# Designing a minibinder for Melghirimyces MutT

The target is the mutator protein MutT from Melghirimyces.

Target sequence: MGDYRLPISVKGVLLDASDRICLLKNERNQWELPGGRLERGESPEQALVREIREELGIQVLISHLLDTWIFEVLPGKEVLIVTYRCYWDGEGQIERSEEHEALEWFSLDDLKGIEFPDGYQKAVQKSLDR

Starting binder: LSKAERRAEILIDVARGALEMVKYQPKSVVREYFQLAKEFAEKHKVDHPEVKRLFREVEEALAQ

Predicted starting complex, target first:
């Protein structure tokens, strides 16, 4: 029996100055947290800062780890999700990369009407607790 | 909040996260985690007593 191996994605619950949370809409028309694949030679924190710069064109600060969970993205396709709370101070302009269909900042109330994976919703809830 | 107040609030939260993580994470991991906060504070010339105090606490925890 071989080793259990899966890719790692580092994701951010990204808060703005008004405590709204950023979601990106992917090619499958699904909302997800910003972030992406961990690469060799990076810490998870470095990967998240790099991915958010690539996806949104901004600098962020990471405060702490919120959660880890295994996401079955497709049948038989699992990814370990490592999620951090992070902040944008509102400096600069958002420049959404073309790989995502949409970028939106949601208040907590607006999030109640948005369908996105339970693991991300749980991480968002943990970010609000502290 | 002014931009200066928000930046201090962010750095306070980041520093508290680092103090928590140093209890159960390798110091090298916490240093990388915290380095970005130090760079942010220097770039924006953050001058806040609580940020300075907490940053000292993080550095002391990392040095033990």
């Amino acid at each position: 029996m071989g080793d259990y191996r899966l890719p790692i994605s580092v994701k951010g619950v990204l808060l703005d100055a008004s405590d709204r949370i950023c979601l990106l809409k992917n090619e499958r028309n699904q909302w997800e947290l910003p972030g992406g694949r961990l690469e060799r030679g990076e810490s998870p924190e470095q990967a998240l800062v790099r991915e958010i710069r690539e996806e949104l064109g901004i600098q962020v600060l990471i405060s702490h780890l919120l959660d880890t969970w295994i996401f079955e993205v497709l049948p038989g396709k699992e990814v370990l999700i490592v999620t951090y709370r992070c902040y944008w101070d509102g400096e600069g302009q958002i420049e959404r990369s073309e790989e995502h269909e949409a970028l939106e900042w949601f208040s907590l109330d607006d999030l109640k009407g948005i369908e996105f994976p339970d693991g991300y919703q749980k991480a968002v809830q943990k970010s609000l607790d502290r | 909040l002014s931009k200066a107040e928000r930046r201090a609030e962010i750095l306070i939260d980041v520093a508290r996260g680092a103090l928590e993580m140093v209890k159960y994470q390798p110091k090298s991991v916490v240093r990388e985690y915290f380095q970005l906060a130090k760079e942010f504070a220097e770039k924006h010339k953050v001058d806040h007593p609580e940020v300075k105090r907490l940053f000292r606490e993080v550095e002391e925890a990392l040095a033990q």

All structures and binding outcomes described here are computed predictions, and none has been measured.

## 1. V22Y

Problem: The starting binder is our first reference. Its V22, in helix 1, has no consistent contact with the target. How does the V22Y mutant stack up against it on binding?

Solution: Ahead of it, by prediction, so V22Y becomes the reference. The tyrosine finds no lasting partner either, but binder Q25 gains a hydrogen bond to target E45, and binder K43 settles against target E91, which loses its salt bridge to binder R7. Any benefit is probably indirect.

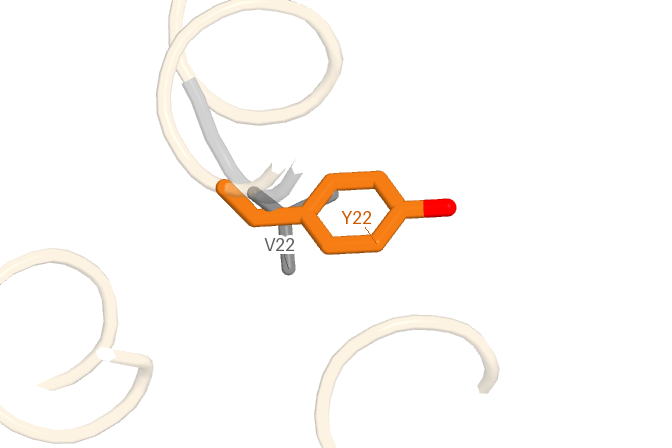
V22Y, with the old binder overlaid on the new pose, the old side chain gray and the new one orange; target residues, blue in close-ups, are too distant to appear here. In every panel, a dashed line is a polar contact in that particular model; a bond that most other predictions lack is treated as absent in the text.

## 2. R6E

Problem: Binder R6, in helix 1, forms a salt bridge with target D19 and a hydrogen bond to the backbone of target A17. If the binder carried R6E, would its binding get stronger?

Solution: No, it is predicted to weaken sharply, and R6 stays. The mutant cannot be placed reliably on the target. Glutamate likely forfeits both interactions while bringing a negative charge toward D19.

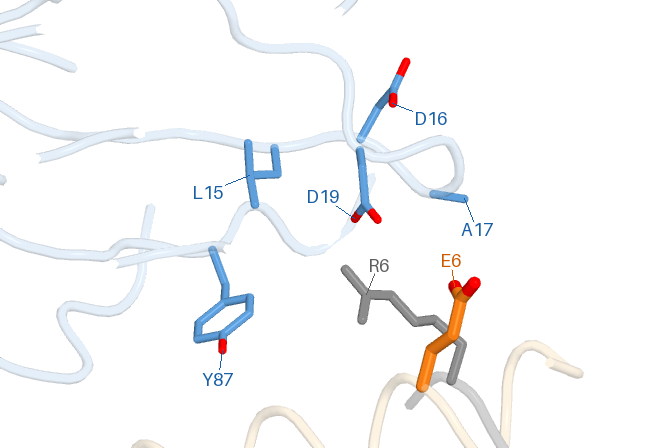
R6E beside target L15, D16, A17, D19 and Y87.

## 3. R6H

Problem: Histidine now replaces the same arginine, the binder's link to target A17 and D19. Give me a call on R6H: keep, cut, or indifferent?

Solution: Cut; predicted binding worsens. H6 rests against A17 without the hydrogen bond or the salt bridge, and binder D13 loses its backbone hydrogen bond to target H64. Shorter and mostly uncharged, histidine seems a poor partner for D19.

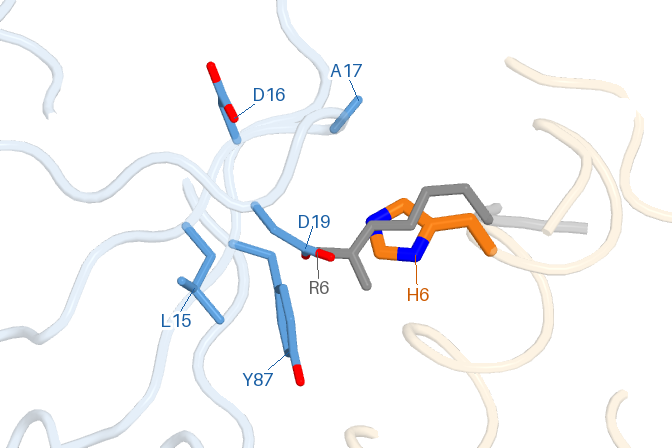
R6H with target L15, D16, A17, D19 and Y87.

## 4. E20K

Problem: Binder E20, in helix 1, hydrogen-bonds to target H64 and forms a salt bridge with target R130. How does E20K compare with the reference?

Solution: It falls behind in predicted binding and is dropped. K20 has no stable target contact, and binder D13 also loses its hydrogen bonding to H64. A positive side chain is probably ill suited to a site beside R130.

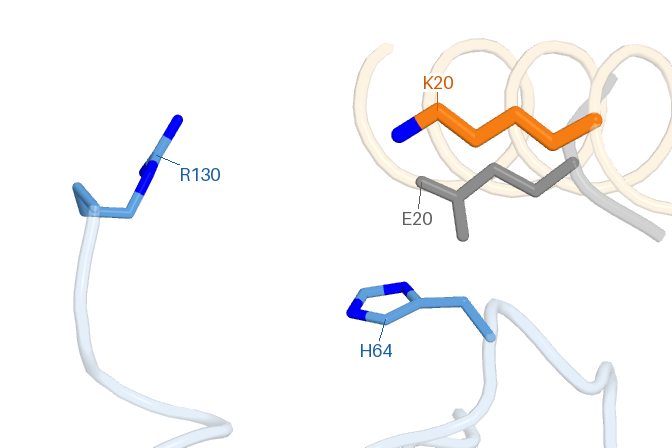
E20K near target H64 and R130.

## 5. F40L

Problem: Binder F40, in helix 2, lies against target L61 and D89. Would the F40L swap strengthen binding?

Solution: No, binding is expected to stay about the same, and the reference retains F40. Leucine still meets D89 but no longer reaches L61. A smaller hydrophobic side chain appears sufficient, suggesting that the ring's contact with L61 adds little.

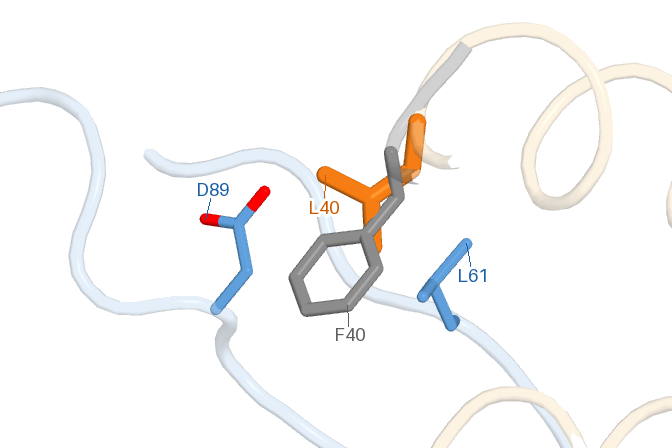
F40L alongside target L61 and D89.

## 6. R6V

Problem: R6V puts a small, branched hydrophobic residue where the binder's arginine engages target D19 and the A17 backbone. Keep, cut, or indifferent?

Solution: Cut; computed binding is far worse, and no dependable bound arrangement emerges. Valine's side chain offers neither charge nor a hydrogen-bond donor. Taken with the glutamate and histidine mutants, this suggests that the site depends on arginine's reach and positive charge.

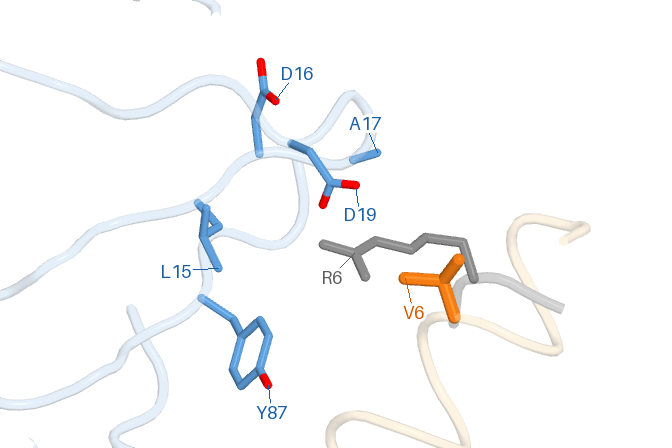
R6V amid target L15, D16, A17, D19 and Y87.

## 7. I10L

Problem: Binder I10, in helix 1, sits against target Y87. Where does I10L, a swap to its isomer, stand relative to the reference?

Solution: Far behind in the prediction, so I10 stays. The mutant's position on the target is uncertain, leaving no contacts to explain the drop. Since the two side chains are alike in size and hydrophobicity, their different shapes are the likely cause.

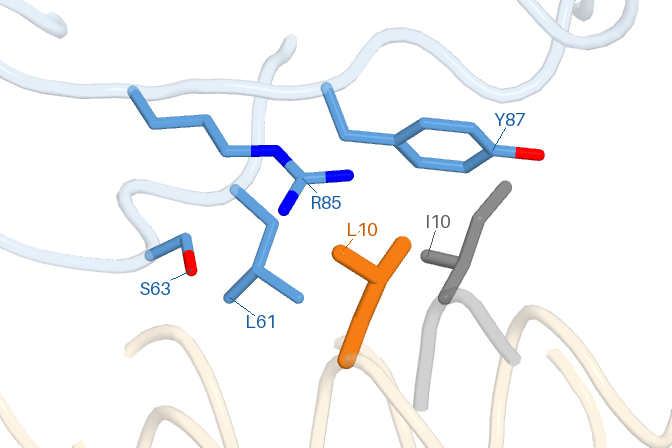
I10L with target L61, S63, R85 and Y87.

## 8. E20I

Problem: E20I replaces the binder glutamate that pairs with target H64 and R130 with a nonpolar residue. Would this mutant bind more tightly?

Solution: No, modelled binding weakens, and E20 remains. Isoleucine makes no persistent contact, and binder D13 again loses its hydrogen bonding to H64, although binder R6 adds a contact with target A17. Both swaps at position 20 disturb D13, so glutamate may steady a wider polar network around H64.

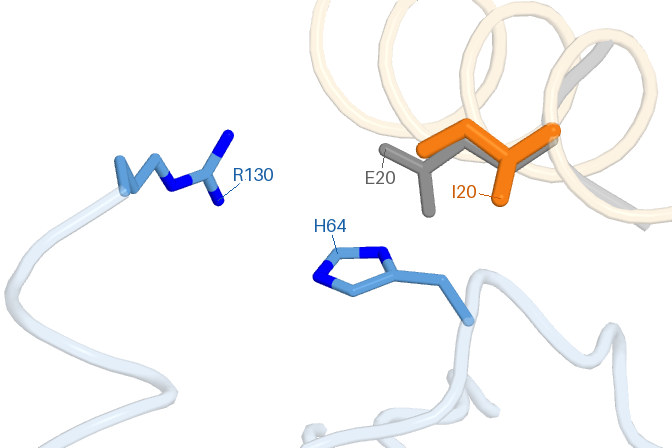
E20I beside target H64 and R130.

## 9. V14N

Problem: Binder V14, in helix 1, nestles against target L61 and Y87. What is your call on V14N: keep, cut, or indifferent?

Solution: Cut; predicted binding drops steeply, with no trustworthy placement of the binder. L61 and the Y87 ring form a largely nonpolar surface, where asparagine's amide would probably shed water without finding replacement hydrogen bonds.

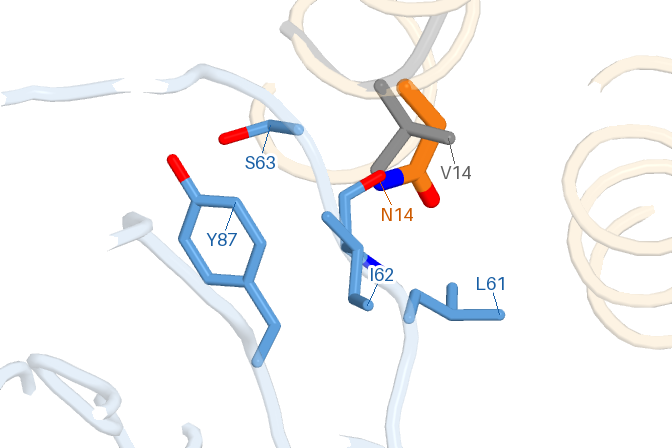
V14N, overlaid on the earlier design's pose, with target L61, I62, S63 and Y87.

## 10. V14A

Problem: V14A trims the binder side chain touching target L61 and Y87 to a methyl group. How does it stack up against the reference?

Solution: Behind it in computed binding, so V14 stays. Alanine only grazes target I62 and S63, and binder D13 loses hydrogen bonds to target S63 and H64. Binder E9, I10 and H44 gain contacts with target R130, L61 and D89, respectively, without making up the difference. Position 14 seems to need bulk as well as nonpolar character.

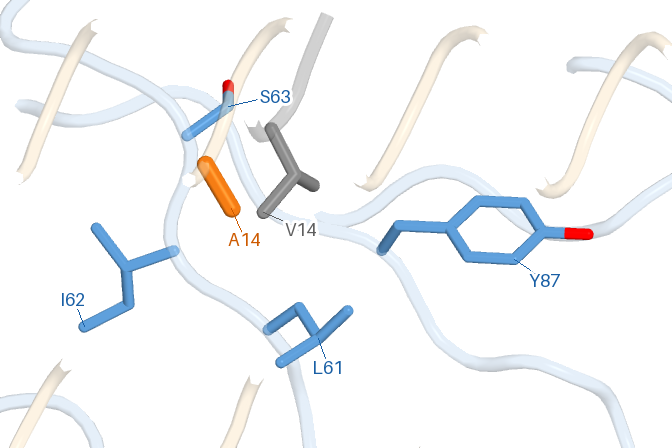
V14A near target L61, I62, S63 and Y87.

## 11. Y33F

Problem: Binder Y33, in helix 2, lies against target E45, Q46 and V49 and hydrogen-bonds to the Q46 backbone. If the binder carried Y33F, would binding get stronger?

Solution: Yes, it is predicted to get much stronger, and the reference becomes V22Y+Y33F. Phenylalanine touches the same residues without the hydrogen bond, and binder H44 gains a contact with target D89. Burying the hydroxyl may have cost more than its bond repaid, so a hydrogen bond is not automatically an asset.

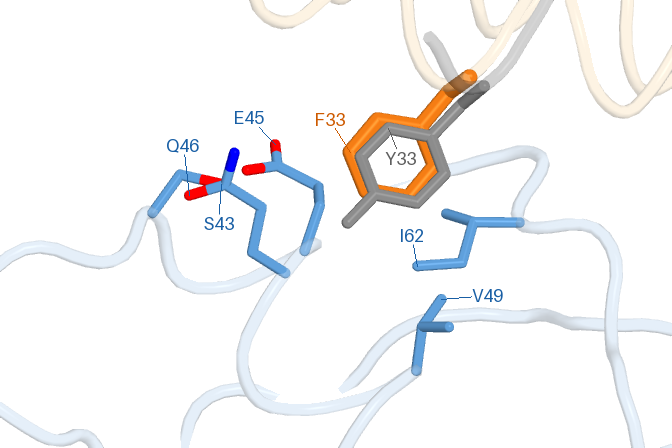
Y33F with target S43, E45, Q46, V49 and I62.

## 12. Y24R

Problem: Binder Y24, in helix 1, only brushes target E45, L65 and Y84. Give me a call on Y24R: keep, cut, or indifferent?

Solution: Indifferent; predicted binding is flat, and the swap is not carried forward. Arginine forms a salt bridge with E45, while the one between binder E20 and target R130 disappears. The gain and the loss may roughly cancel.

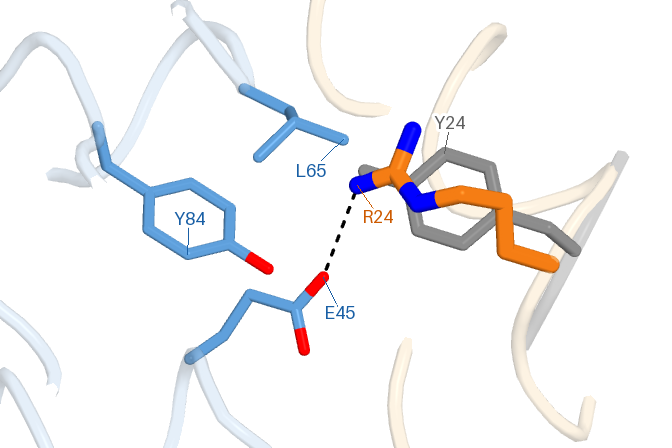
Y24R beside target E45, L65 and Y84.

## 13. I10E

Problem: I10E introduces a negative charge where the binder's isoleucine meets target Y87. How does this mutant fare against the reference?

Solution: It trails in predicted binding and is set aside. E10 still leans on Y87, but the salt bridges from binder R6 to target D19 and from binder D13 to target R85 are lost. D13 also gives up its backbone hydrogen bond to target H64 while gaining contact with target S63. Given the leucine result too, isoleucine's particular fit may help align its neighbors.

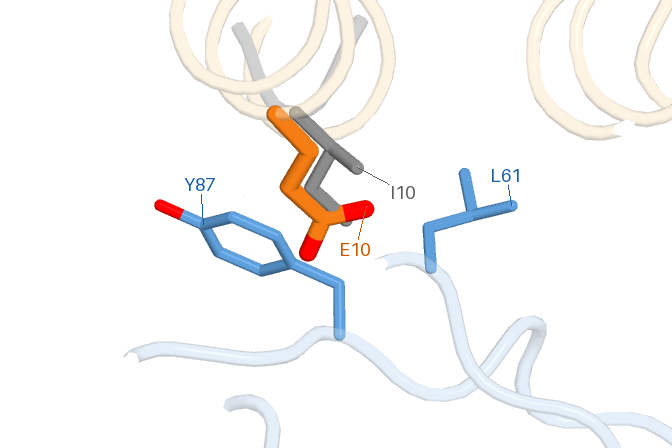
I10E next to target L61 and Y87.

## 14. K43L

Problem: Binder K43, in helix 2, forms a salt bridge with target D89 and rests against target E91. Would K43L make binding stronger?

Solution: No, it is expected to weaken instead, so K43 stays. Leucine has no regular partner, and binder H44 loses its contact with D89, though binder R6 gains a hydrogen bond to the backbone of target D16. The acidic loop carrying D89 and E91 probably prefers a positive neighbor.

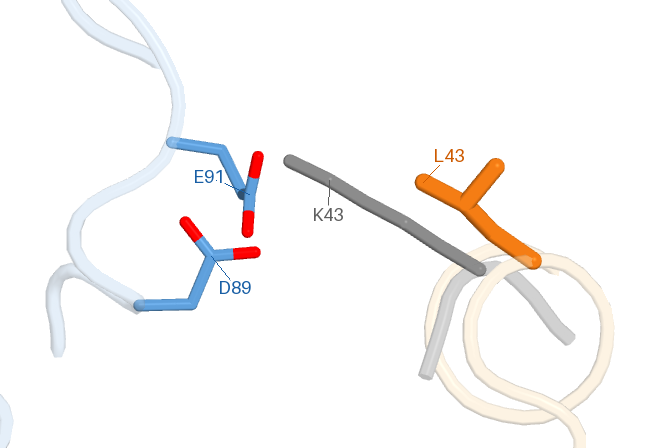
K43L with target D89 and E91.

## 15. F33M

Problem: Binder F33 covers E45, Q46 and V49 on a target helix. F33M exchanges its ring for an unbranched, sulfur-containing chain. Keep, cut, or indifferent?

Solution: Keep; modelled binding improves, and M33 joins Y22 in the reference. Methionine retains those contacts and also reaches target I62, while binder L36 now meets V49. Like phenylalanine it lacks tyrosine's hydroxyl, and its flexibility likely lets it follow the surface more closely.

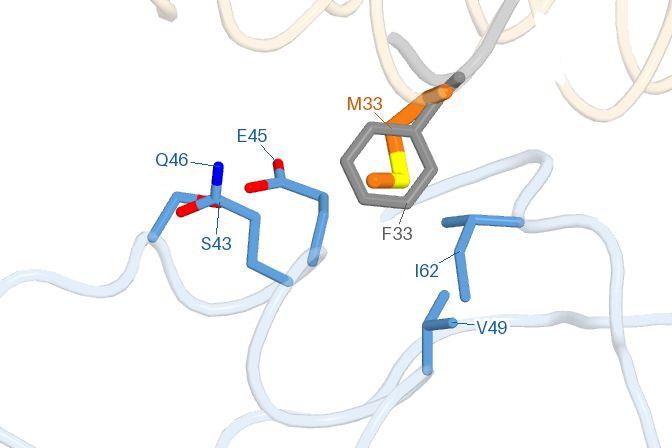
F33M among target S43, E45, Q46, V49 and I62.

## 16. H44N

Problem: Binder H44, in helix 2, hydrogen-bonds to target D89 and lies against both D89 and E91. How does H44N compare with the reference?

Solution: Roughly level by prediction, so H44 is retained. Asparagine only skims D89, and binder K43 loses its salt bridge there. Other contacts may compensate: binder R7 forms a salt bridge with D89, binder R6 bonds to the backbone of target D16, and binder Y24 meets target L65.

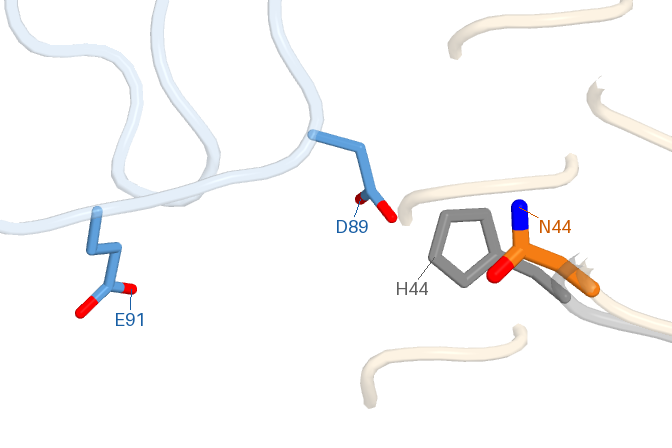
H44N near target D89 and E91.

## 17. Q25M

Problem: Binder Q25, in the loop after helix 1, both rests on target E45 and hydrogen-bonds to it. If the binder carried Q25M, would it bind more strongly?

Solution: No, predicted binding is far weaker, and Q25 stays. Methionine still touches E45 but makes no hydrogen bond, while binder V14 gains a contact with target S63. Because the side chains are similar in size, the loss of glutamine's amide as a partner for E45 is the likely cause.

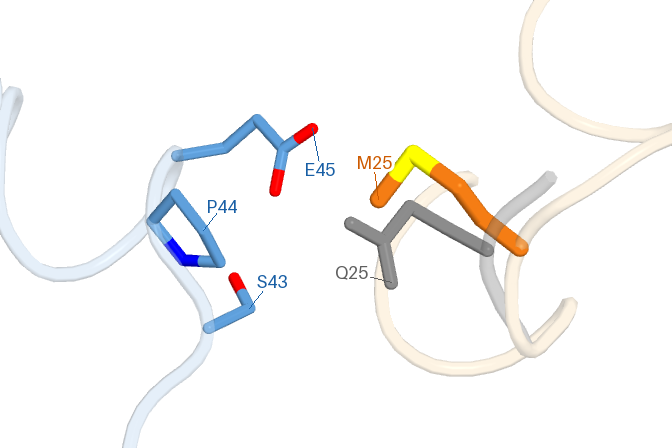
Q25M beside target S43, P44 and E45.

## What the predictions favor

The best design is V22Y+Y33M relative to the starting binder. It has a confidently modelled interface and is predicted to bind far better than the start.

Final binder: LSKAERRAEILIDVARGALEMYKYQPKSVVREMFQLAKEFAEKHKVDHPEVKRLFREVEEALAQ

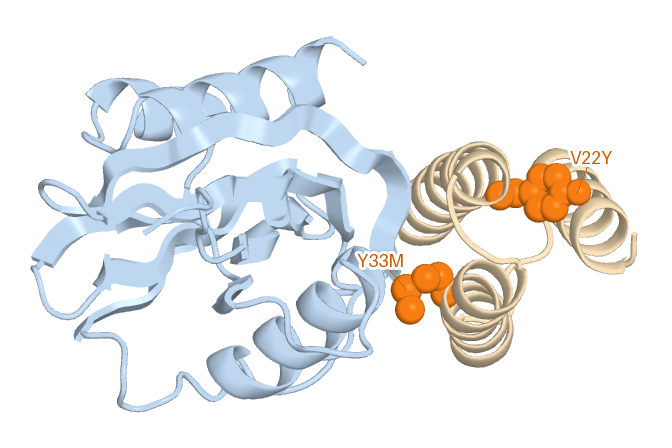
The final complex, with the target pale blue, the binder pale orange and the V22Y+Y33M side chains as orange spheres.

On the binder's first helix, the predictions favor closely fitted nonpolar side chains: isoleucine at 10 against target Y87, and valine at 14 against target L61 and Y87. On the second helix, they favor a flexible hydrophobic residue at 33, where methionine reaches target V49 and I62 and outperforms both aromatic rings. Tyrosine is preferred to valine at 22, apparently for indirect reasons.

Around these contacts, the predictions favor complementary polar groups on the binder: R6 for target D19, E20 for target H64 and R130, Q25 for target E45, and K43 for target D89. Binder D13 is never swapped, but it links target S63, H64, R85 and Y87, and several mutants with weaker predicted binding disturb it. Binder positions 24, 40 and 44 each tolerate the one alternative tried.

The swaps to avoid, by these predictions, are those that remove or reverse the charge at binder positions 6, 20 or 43, take the hydrogen bond from 25, reshape 10, or make 14 smaller or polar.